# Swapping side chains on a minibinder for Protein C10

The target is Protein C10 from Neoptera.

Target sequence: MTGLPIFTPEIAKAVLTDILTALNTPENTQKLTEAKENSGNEMLKMMQFVFPIVVQIEMDVIKNYGFSESREGTVQFVKLLRTLEREDPEVAQLHSQVRSYFLPPVLNSHINCSTEASL

Starting binder: DRKRMYRELFRALIRFVMYGDGDARRAARELLRYLGWSESEINYLIQYFLQFLAHFSPEEKRSFGRQVETQMTDEDLAAFFESMRERARAAQ

Predicted structure:
Amino acid sequence: MTGLPIFTPEIAKAVLTDILTALNTPENTQKLTEAKENSGNEMLKMMQFVFPIVVQIEMDVIKNYGFSESREGTVQFVKLLRTLEREDPEVAQLHSQVRSYFLPPVLNSHINCSTEASL
Amino acid sequence: DRKRMYRELFRALIRFVMYGDGDARRAARELLRYLGWSESEINYLIQYFLQFLAHFSPEEKRSFGRQVETQMTDEDLAAFFESMRERARAAQ
């Protein structure tokens, strides 16, 4: 245990919402669009160009919820998050939205097939 | 031959992240030291891989590793790791 406060689904949704809000600012949207264009659908290029923007936002947000503003703190946050999303579909949906920024479409298509029904 | 060392590095890093393989972690660190990376650059890279792949399920991690192995040349991998080294230096 890391000595953090109880990490509830409600707290997880708040954190993920703050991350998505930051990702959707005009400044970050422009950066992310350019990074995604430079990456195409190539896995290492997404990791190289897109993820640095996302992970910096993650670190900036999670510090406000008691996590270390560090790479270790981010890993801890995501591990707790993945535990909660097994039991809470809203947490899973919000995390899926964050992952979609840097998860290439090929990997993303194997995660959730429920959105393929267009009718 | 340095390019091939970066492919071996990728394999070691994926094995470490997927299975917690301590031998793979040590092999990755030894390869990076041989390639001249500082301890701070090495730590940055390992944490970066952990951060990125933490978002992935075990199946997604496996698919990521497979796609890199089949789609990336040794030149592409070397360029990727050298770019990450530069980023690690900028963060210091």

Every structure and outcome here is computed, and none has been measured.

## Phe56Leu

Is Phe56Leu a favourable change for binding the target?

Result: Yes, it is predicted to be favourable. In a binder loop, Phe56 touches target Phe102, Leu103 and Leu107. Leucine keeps only Leu103, which binder Phe52 now reaches too, so the smaller side chain may let its neighbours settle closer. This variant becomes the incumbent, the design each variant builds on until one beats it.

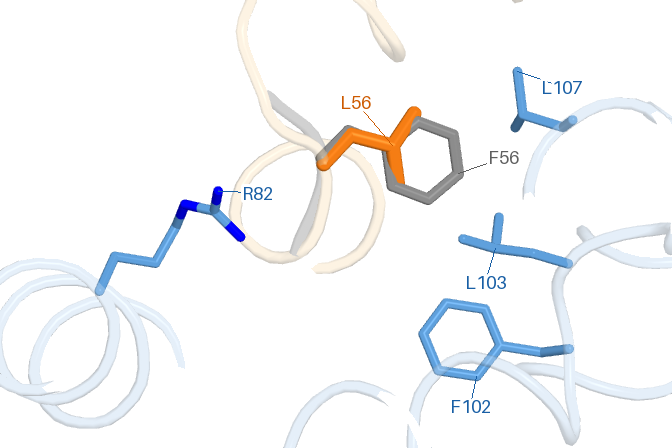
Phe56Leu, with the old side chain gray, the new one orange, and target Phe102, Leu103 and Leu107 blue. Dashes in these pictures mark polar contacts in a single prediction; the text goes by what most predictions agree on, which may be fewer bonds.

## Gln51Met, Phe64Tyr and Ser83Gly

If we swap in Gln51Met, Phe64Tyr and Ser83Gly, does the binder hold on any differently?

Result: Yes, it is predicted to hold on better. Binder Met51 gives up a hydrogen bond to target Arg71 but reaches target Met59, a plausible hydrophobic match. Binder Tyr64 trades target Leu44 for Leu107, and binder Gly83 loses serine's hydrogen bond to target Gln48. All three swaps carry forward, though none can claim the credit alone.

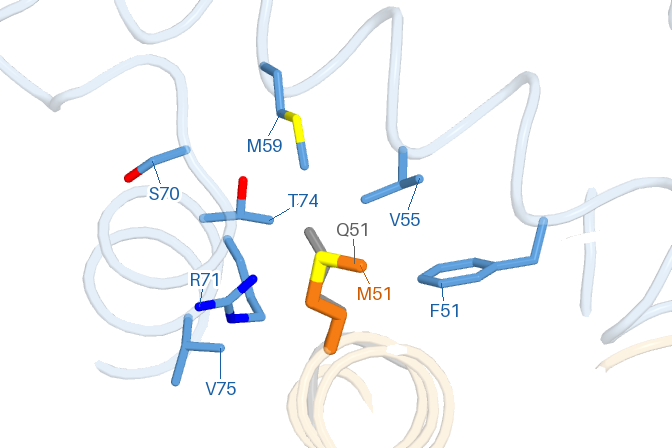
Gln51Met with target Phe51, Val55, Met59 and Arg71.

## Leu77Trp

Is Leu77Trp bad news for binding?

Result: Yes, the prediction is very bad news. Both side chains meet target Leu44 from the binder's fifth helix, while binder Met84 loses touch with target Gln48. The bulky ring may crowd this helix.

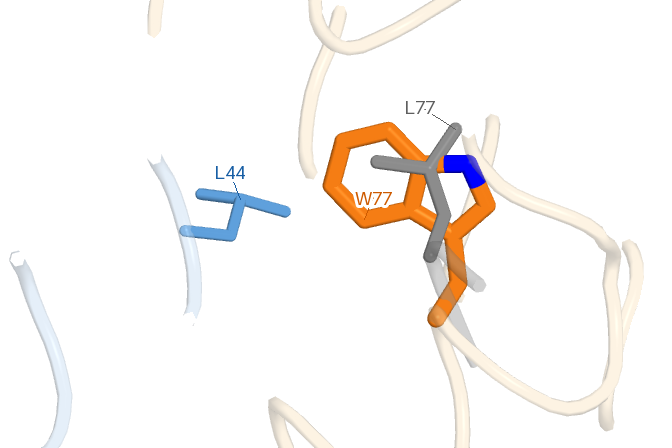
Leu77Trp beside target Leu44.

## Ala54Glu

Is Ala54Glu favourable or unfavourable for binding?

Result: Neither; it is predicted to be neutral. In the binder's third helix, alanine touches target Val75 and makes a backbone hydrogen bond to target Arg82. Glutamate instead lies against target Val78 and Lys79, apparently an even trade. The incumbent stays.

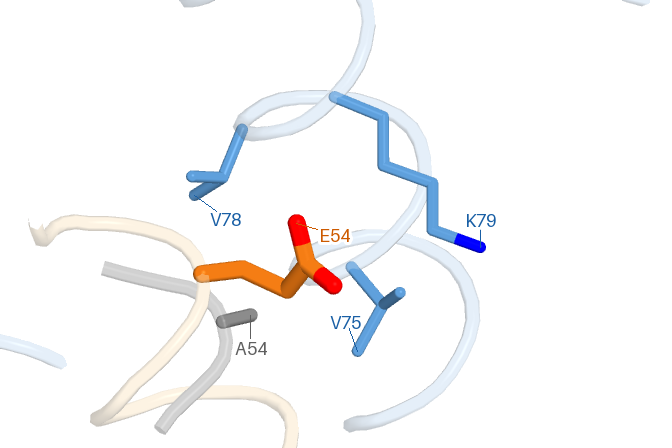
Ala54Glu with target Val75, Val78 and Lys79.

## Tyr64Glu

Would Tyr64Glu be a favourable change?

Result: No, it is computed to be unfavourable. From the binder's fourth helix, glutamate still reaches target Met43 and Leu107, but binder Gln67 and Val68 lose target Met43. A charge probably suits this greasy patch less than an aromatic ring does.

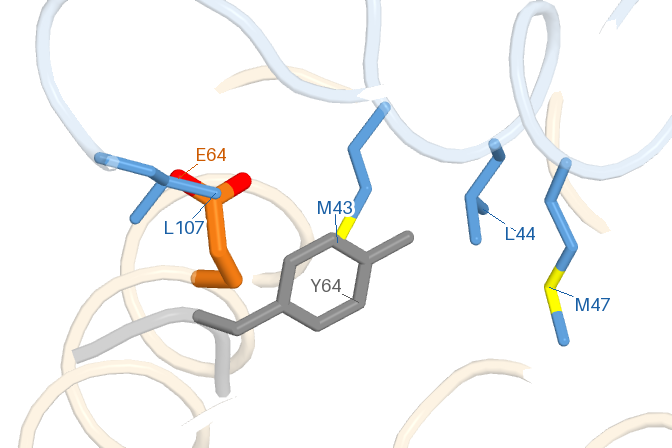
Tyr64Glu with target Met43, Leu44, Met47 and Leu107.

## Leu56Val, Glu60Asp and Met84Gly

With Leu56Val, Glu60Asp and Met84Gly, does the binder's hold change?

Result: Yes, its predicted hold is far weaker. Binder Val56 keeps target Leu103, but the shorter acid at 60 loses the salt bridge to target Arg99, and glycine at 84 leaves target Gln48. The binder also shifts on the target. Any of these shortenings could contribute.

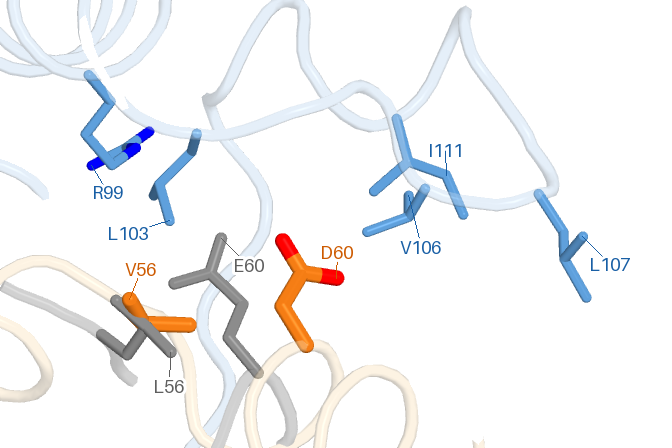
Leu56Val and Glu60Asp with target Arg99, Leu103 and Val106.

## Phe80Ala

Does Phe80Ala spell bad news for binding?

Result: Yes, modelled binding is far worse. Binder Phe80, in the fifth helix, spans target Leu44, Met47 and Gln48. Alanine reaches only Leu44, probably leaving a hollow where the ring sat.

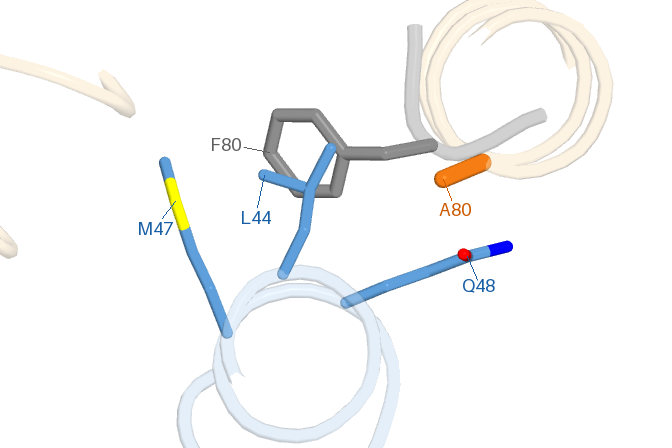
Phe80Ala with target Leu44, Met47 and Gln48.

## Gln47Asp and Met84Gln

Are Gln47Asp and Met84Gln together favourable or unfavourable?

Result: Unfavourable, by prediction. Binder Asp47 gains a salt bridge with target Arg71, while binder Gln84 only grazes target Gln48, where methionine rested. The lost packing may outweigh the new charge pair, but neither swap is tested alone.

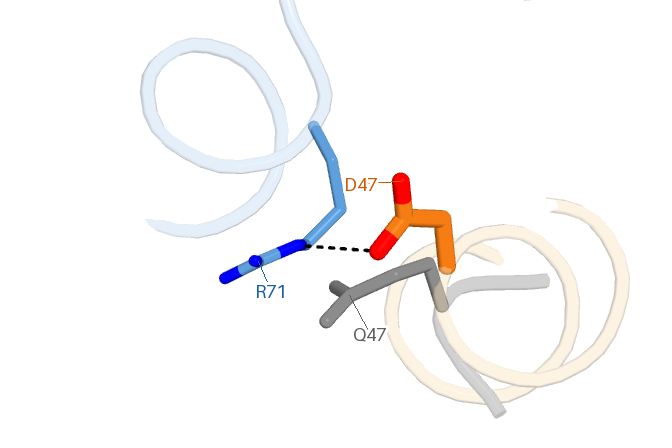
Gln47Asp beside target Arg71.

## Glu60Ile and Tyr64Phe

Do Glu60Ile and Tyr64Phe make a favourable change?

Result: They are predicted to neither help nor harm. Binder Ile60 loses the salt bridge to target Arg99 but still touches target Ile111. Binder Phe64 keeps target Met43 and Leu107 and adds Leu44. Either the bridge is dispensable or the new packing offsets its loss.

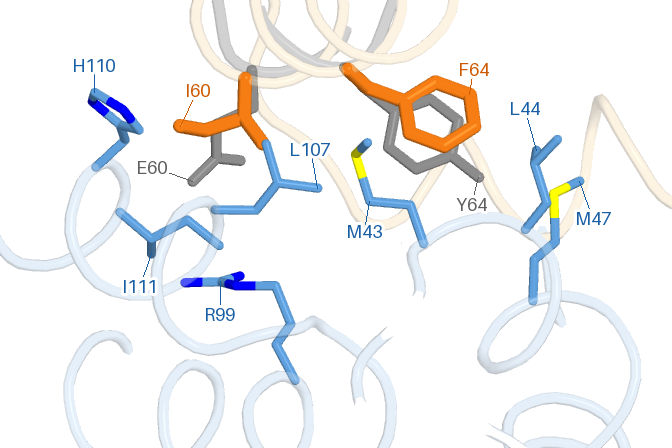
Tyr64Phe and Glu60Ile with target Met43, Leu44, Arg99 and Ile111.

## His55Trp and Arg87Ser

If we swap in His55Trp and Arg87Ser, is the grip any different?

Result: Not really; the predicted grip is much as before. Binder Trp55 loses histidine's hydrogen bond to target Glu58 but spreads onto target His95 and Val98. Binder Ser87 gives up arginine's contacts with target Pro52 and the Gln48 backbone. Gains and losses may cancel.

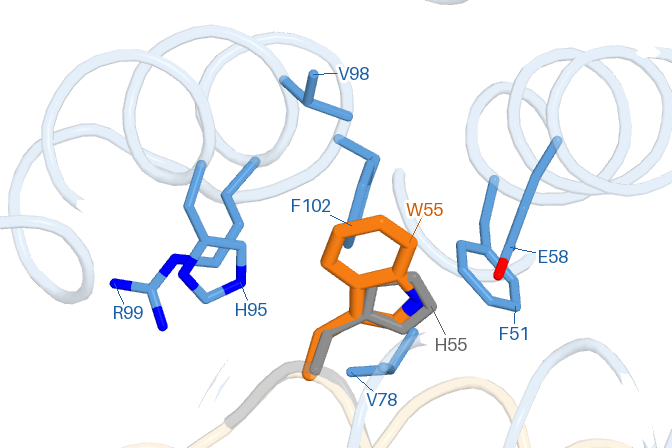
His55Trp with target Phe51, Glu58, His95 and Val98.

## Leu56Met and Tyr64Phe

Are Leu56Met and Tyr64Phe bad news for binding?

Result: No, the prediction is neither good nor bad. Binder Met56 meets target Leu103 as leucine does, and binder Phe64 again adds target Leu44. This second neutral variant with phenylalanine suggests that the ring matters more than tyrosine's hydroxyl.

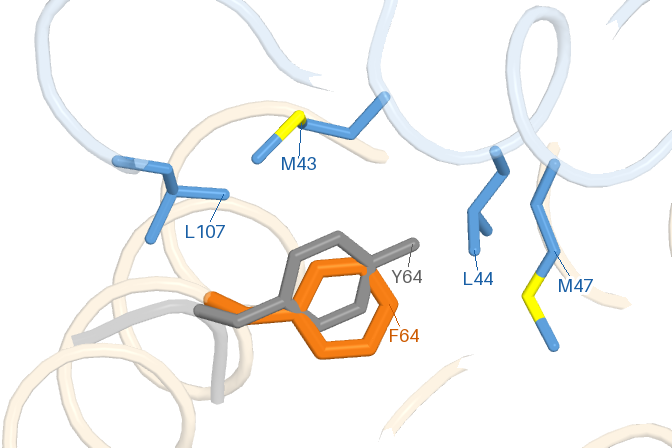
Tyr64Phe with target Met43, Leu44, Met47 and Leu107.

## Tyr64Thr

Is Tyr64Thr favourable or unfavourable?

Result: Strongly unfavourable, as modelled. Threonine keeps target Met43 but falls short of Leu107, and binder Gln67 and Val68 again lose target Met43. As with glutamate, removing the ring seems to loosen the surrounding patch.

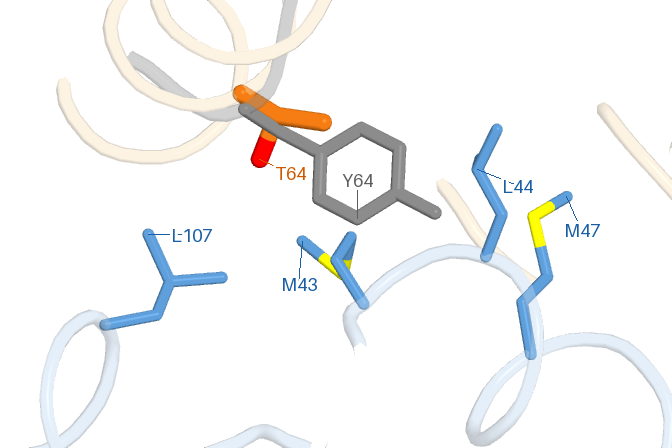
Tyr64Thr with target Met43 and Leu107.

## Phe49Glu, Glu59Pro and Gln67Leu

Is combining Phe49Glu, Glu59Pro and Gln67Leu favourable?

Result: No, it is predicted to be highly unfavourable. Binder Leu67 adds target Val106 and Leu107, but binder Glu49 hardly reaches target Met47, which phenylalanine covered. Position 59 has no lasting target contact either way, though proline could distort the binder's fourth helix. The causes cannot be separated.

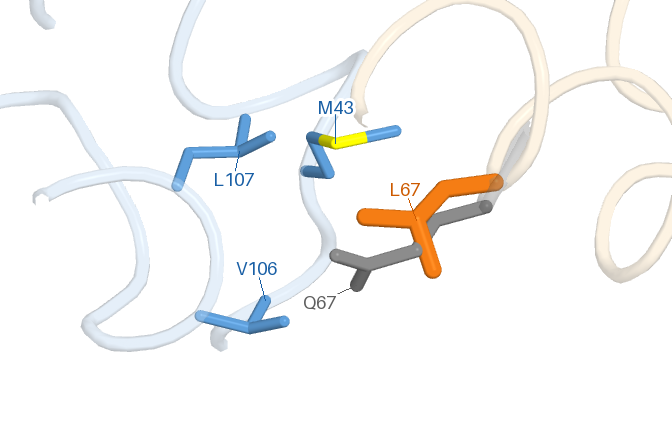
Gln67Leu with target Met43, Val106 and Leu107.

## Phe80Tyr

With Phe80Tyr, does the binder hold on differently?

Result: Yes, it is expected to hold on far less well. Tyrosine touches the same target Leu44, Met47 and Gln48, so these contacts do not explain the drop. Perhaps the site has no room or partner for a hydroxyl.

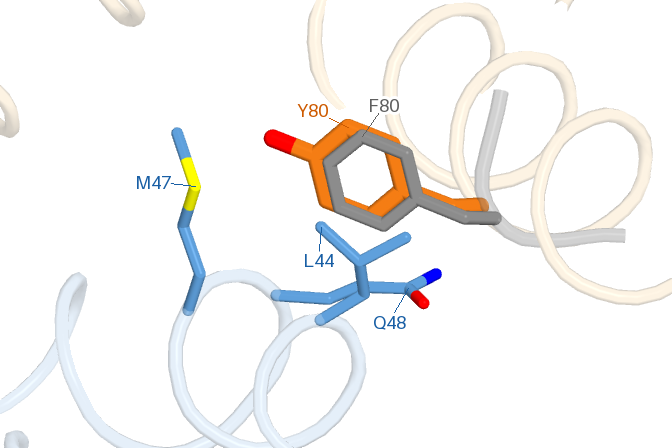
Phe80Tyr with target Leu44, Met47 and Gln48.

## His55Met, Leu56Phe and Val68Tyr

Do His55Met, Leu56Phe and Val68Tyr mean bad news?

Result: Yes, predicted binding falls sharply. Binder Met55 lacks the hydrogen bond to target Glu58, and binder Tyr68 loses target Leu44. Phenylalanine at 56 reverses an earlier helpful swap, and binder Phe52 parts from target Leu103. Each may play a part.

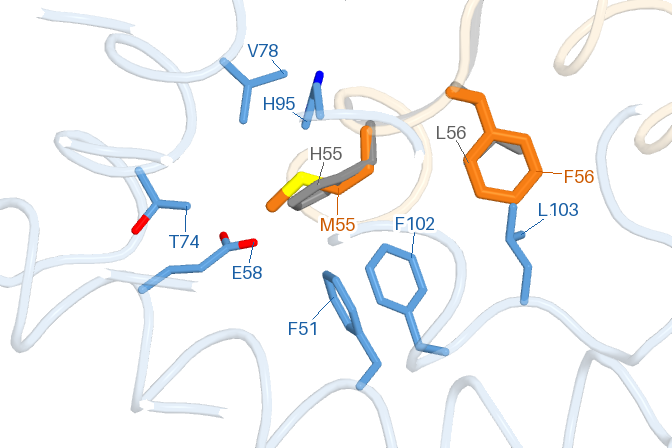
His55Met and Leu56Phe with target Glu58, Phe102 and Leu103.

## His55Arg

Is His55Arg favourable or unfavourable for binding?

Result: It is computed to be unfavourable. Arginine forms a salt bridge with target Glu58, but the backbone hydrogen bond to target Arg99 disappears. A ring may fit among target Phe51, Val78 and Phe102 better than a long, charged chain.

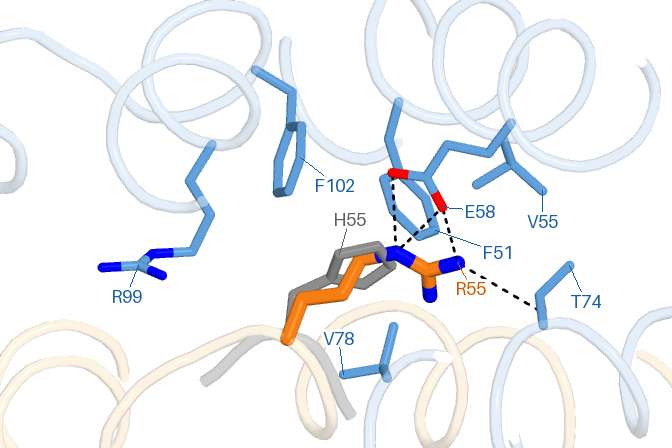
His55Arg with target Phe51, Glu58, Arg99 and Phe102.

## Gln47Gly and Met84Leu

Are Gln47Gly and Met84Leu a favourable change?

Result: Yes, the prediction is favourable, and this variant becomes the incumbent. Binder Gly47 all but leaves target Arg71, while binder Leu84 stays against target Gln48. Elsewhere, binder Tyr64 gains target Met47. Binder Met51 gains target Val55 and Thr74, but does so in losing variants too. Leucine may fit more snugly, though neither swap is isolated.

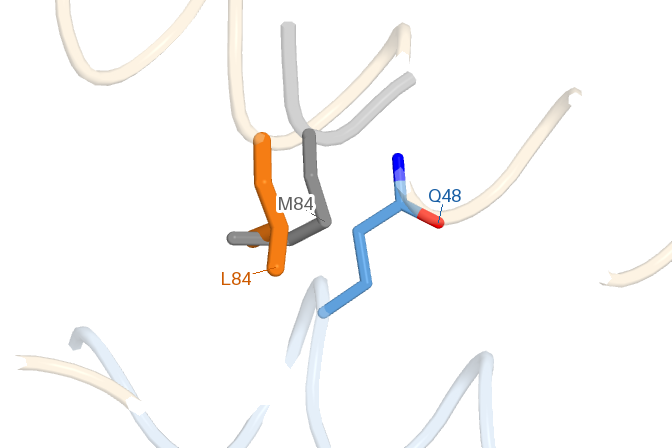
Met84Leu beside target Gln48.

## Asn43Asp, Phe52Tyr and Glu60Tyr

If we swap in Asn43Asp, Phe52Tyr and Glu60Tyr, does the hold change?

Result: Yes, the modelled hold weakens. Binder position 43 only brushes target Arg71 either way. Binder Tyr52 keeps target Met47, Phe51, Phe102 and Leu103, a nonpolar setting where a hydroxyl may be costly. Binder Tyr60 trades the salt bridge with target Arg99 for contact with target Asn108, another possible cost.

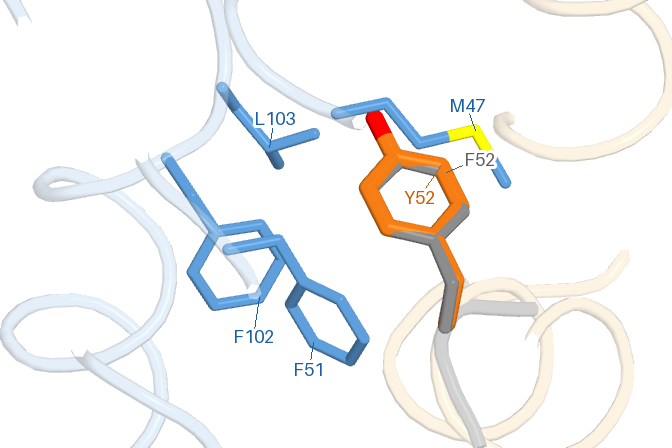
Phe52Tyr with target Met47, Phe51, Phe102 and Leu103.

## The resulting design

The best design carries Gln47Gly, Gln51Met, Phe56Leu, Phe64Tyr, Ser83Gly and Met84Leu. It is predicted to bind far better than the start, with a confidently modelled interface.

Final binder: DRKRMYRELFRALIRFVMYGDGDARRAARELLRYLGWSESEINYLIGYFLMFLAHLSPEEKRSYGRQVETQMTDEDLAAFFEGLRERARAAQ

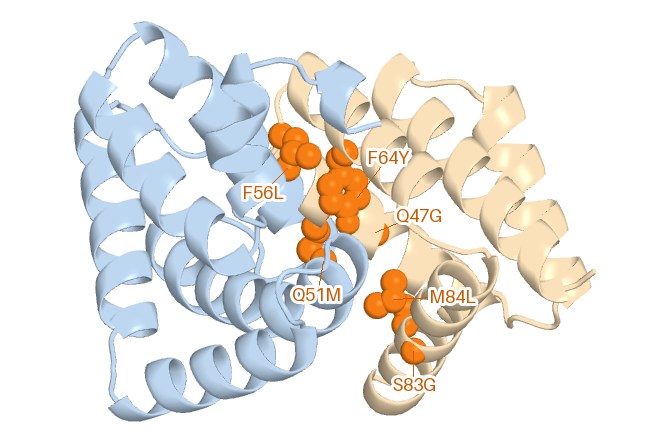
The final complex, with the target pale blue, the binder pale orange and side chains changed from the start as orange spheres.

## What this target wants

The predictions favour a largely hydrophobic face. On the binder's third helix, Tyr48, Phe49, Met51 and Phe52 cover the surface around target Met47 and Phe51. Binder His55 supplies both a ring and a hydrogen bond to target Glu58, and leucine beats phenylalanine at loop position 56.

Around target Met43, Leu44 and Gln48, the predictions favour tyrosine or phenylalanine at binder position 64, leucine over tryptophan at 77, and phenylalanine at 80. Leucine or methionine seems to suit 84, though that position only changes alongside others. Binder Glu60 and Arg87 add polar links, but each is lost in a neutral variant.

The predicted pitfalls are removing the ring at 64 or 80, adding bulk at 77, and adding a hydroxyl at 80 or possibly 52. New salt bridges are no shortcut: the variants that form them with target Arg71 or Glu58 are both predicted to bind worse.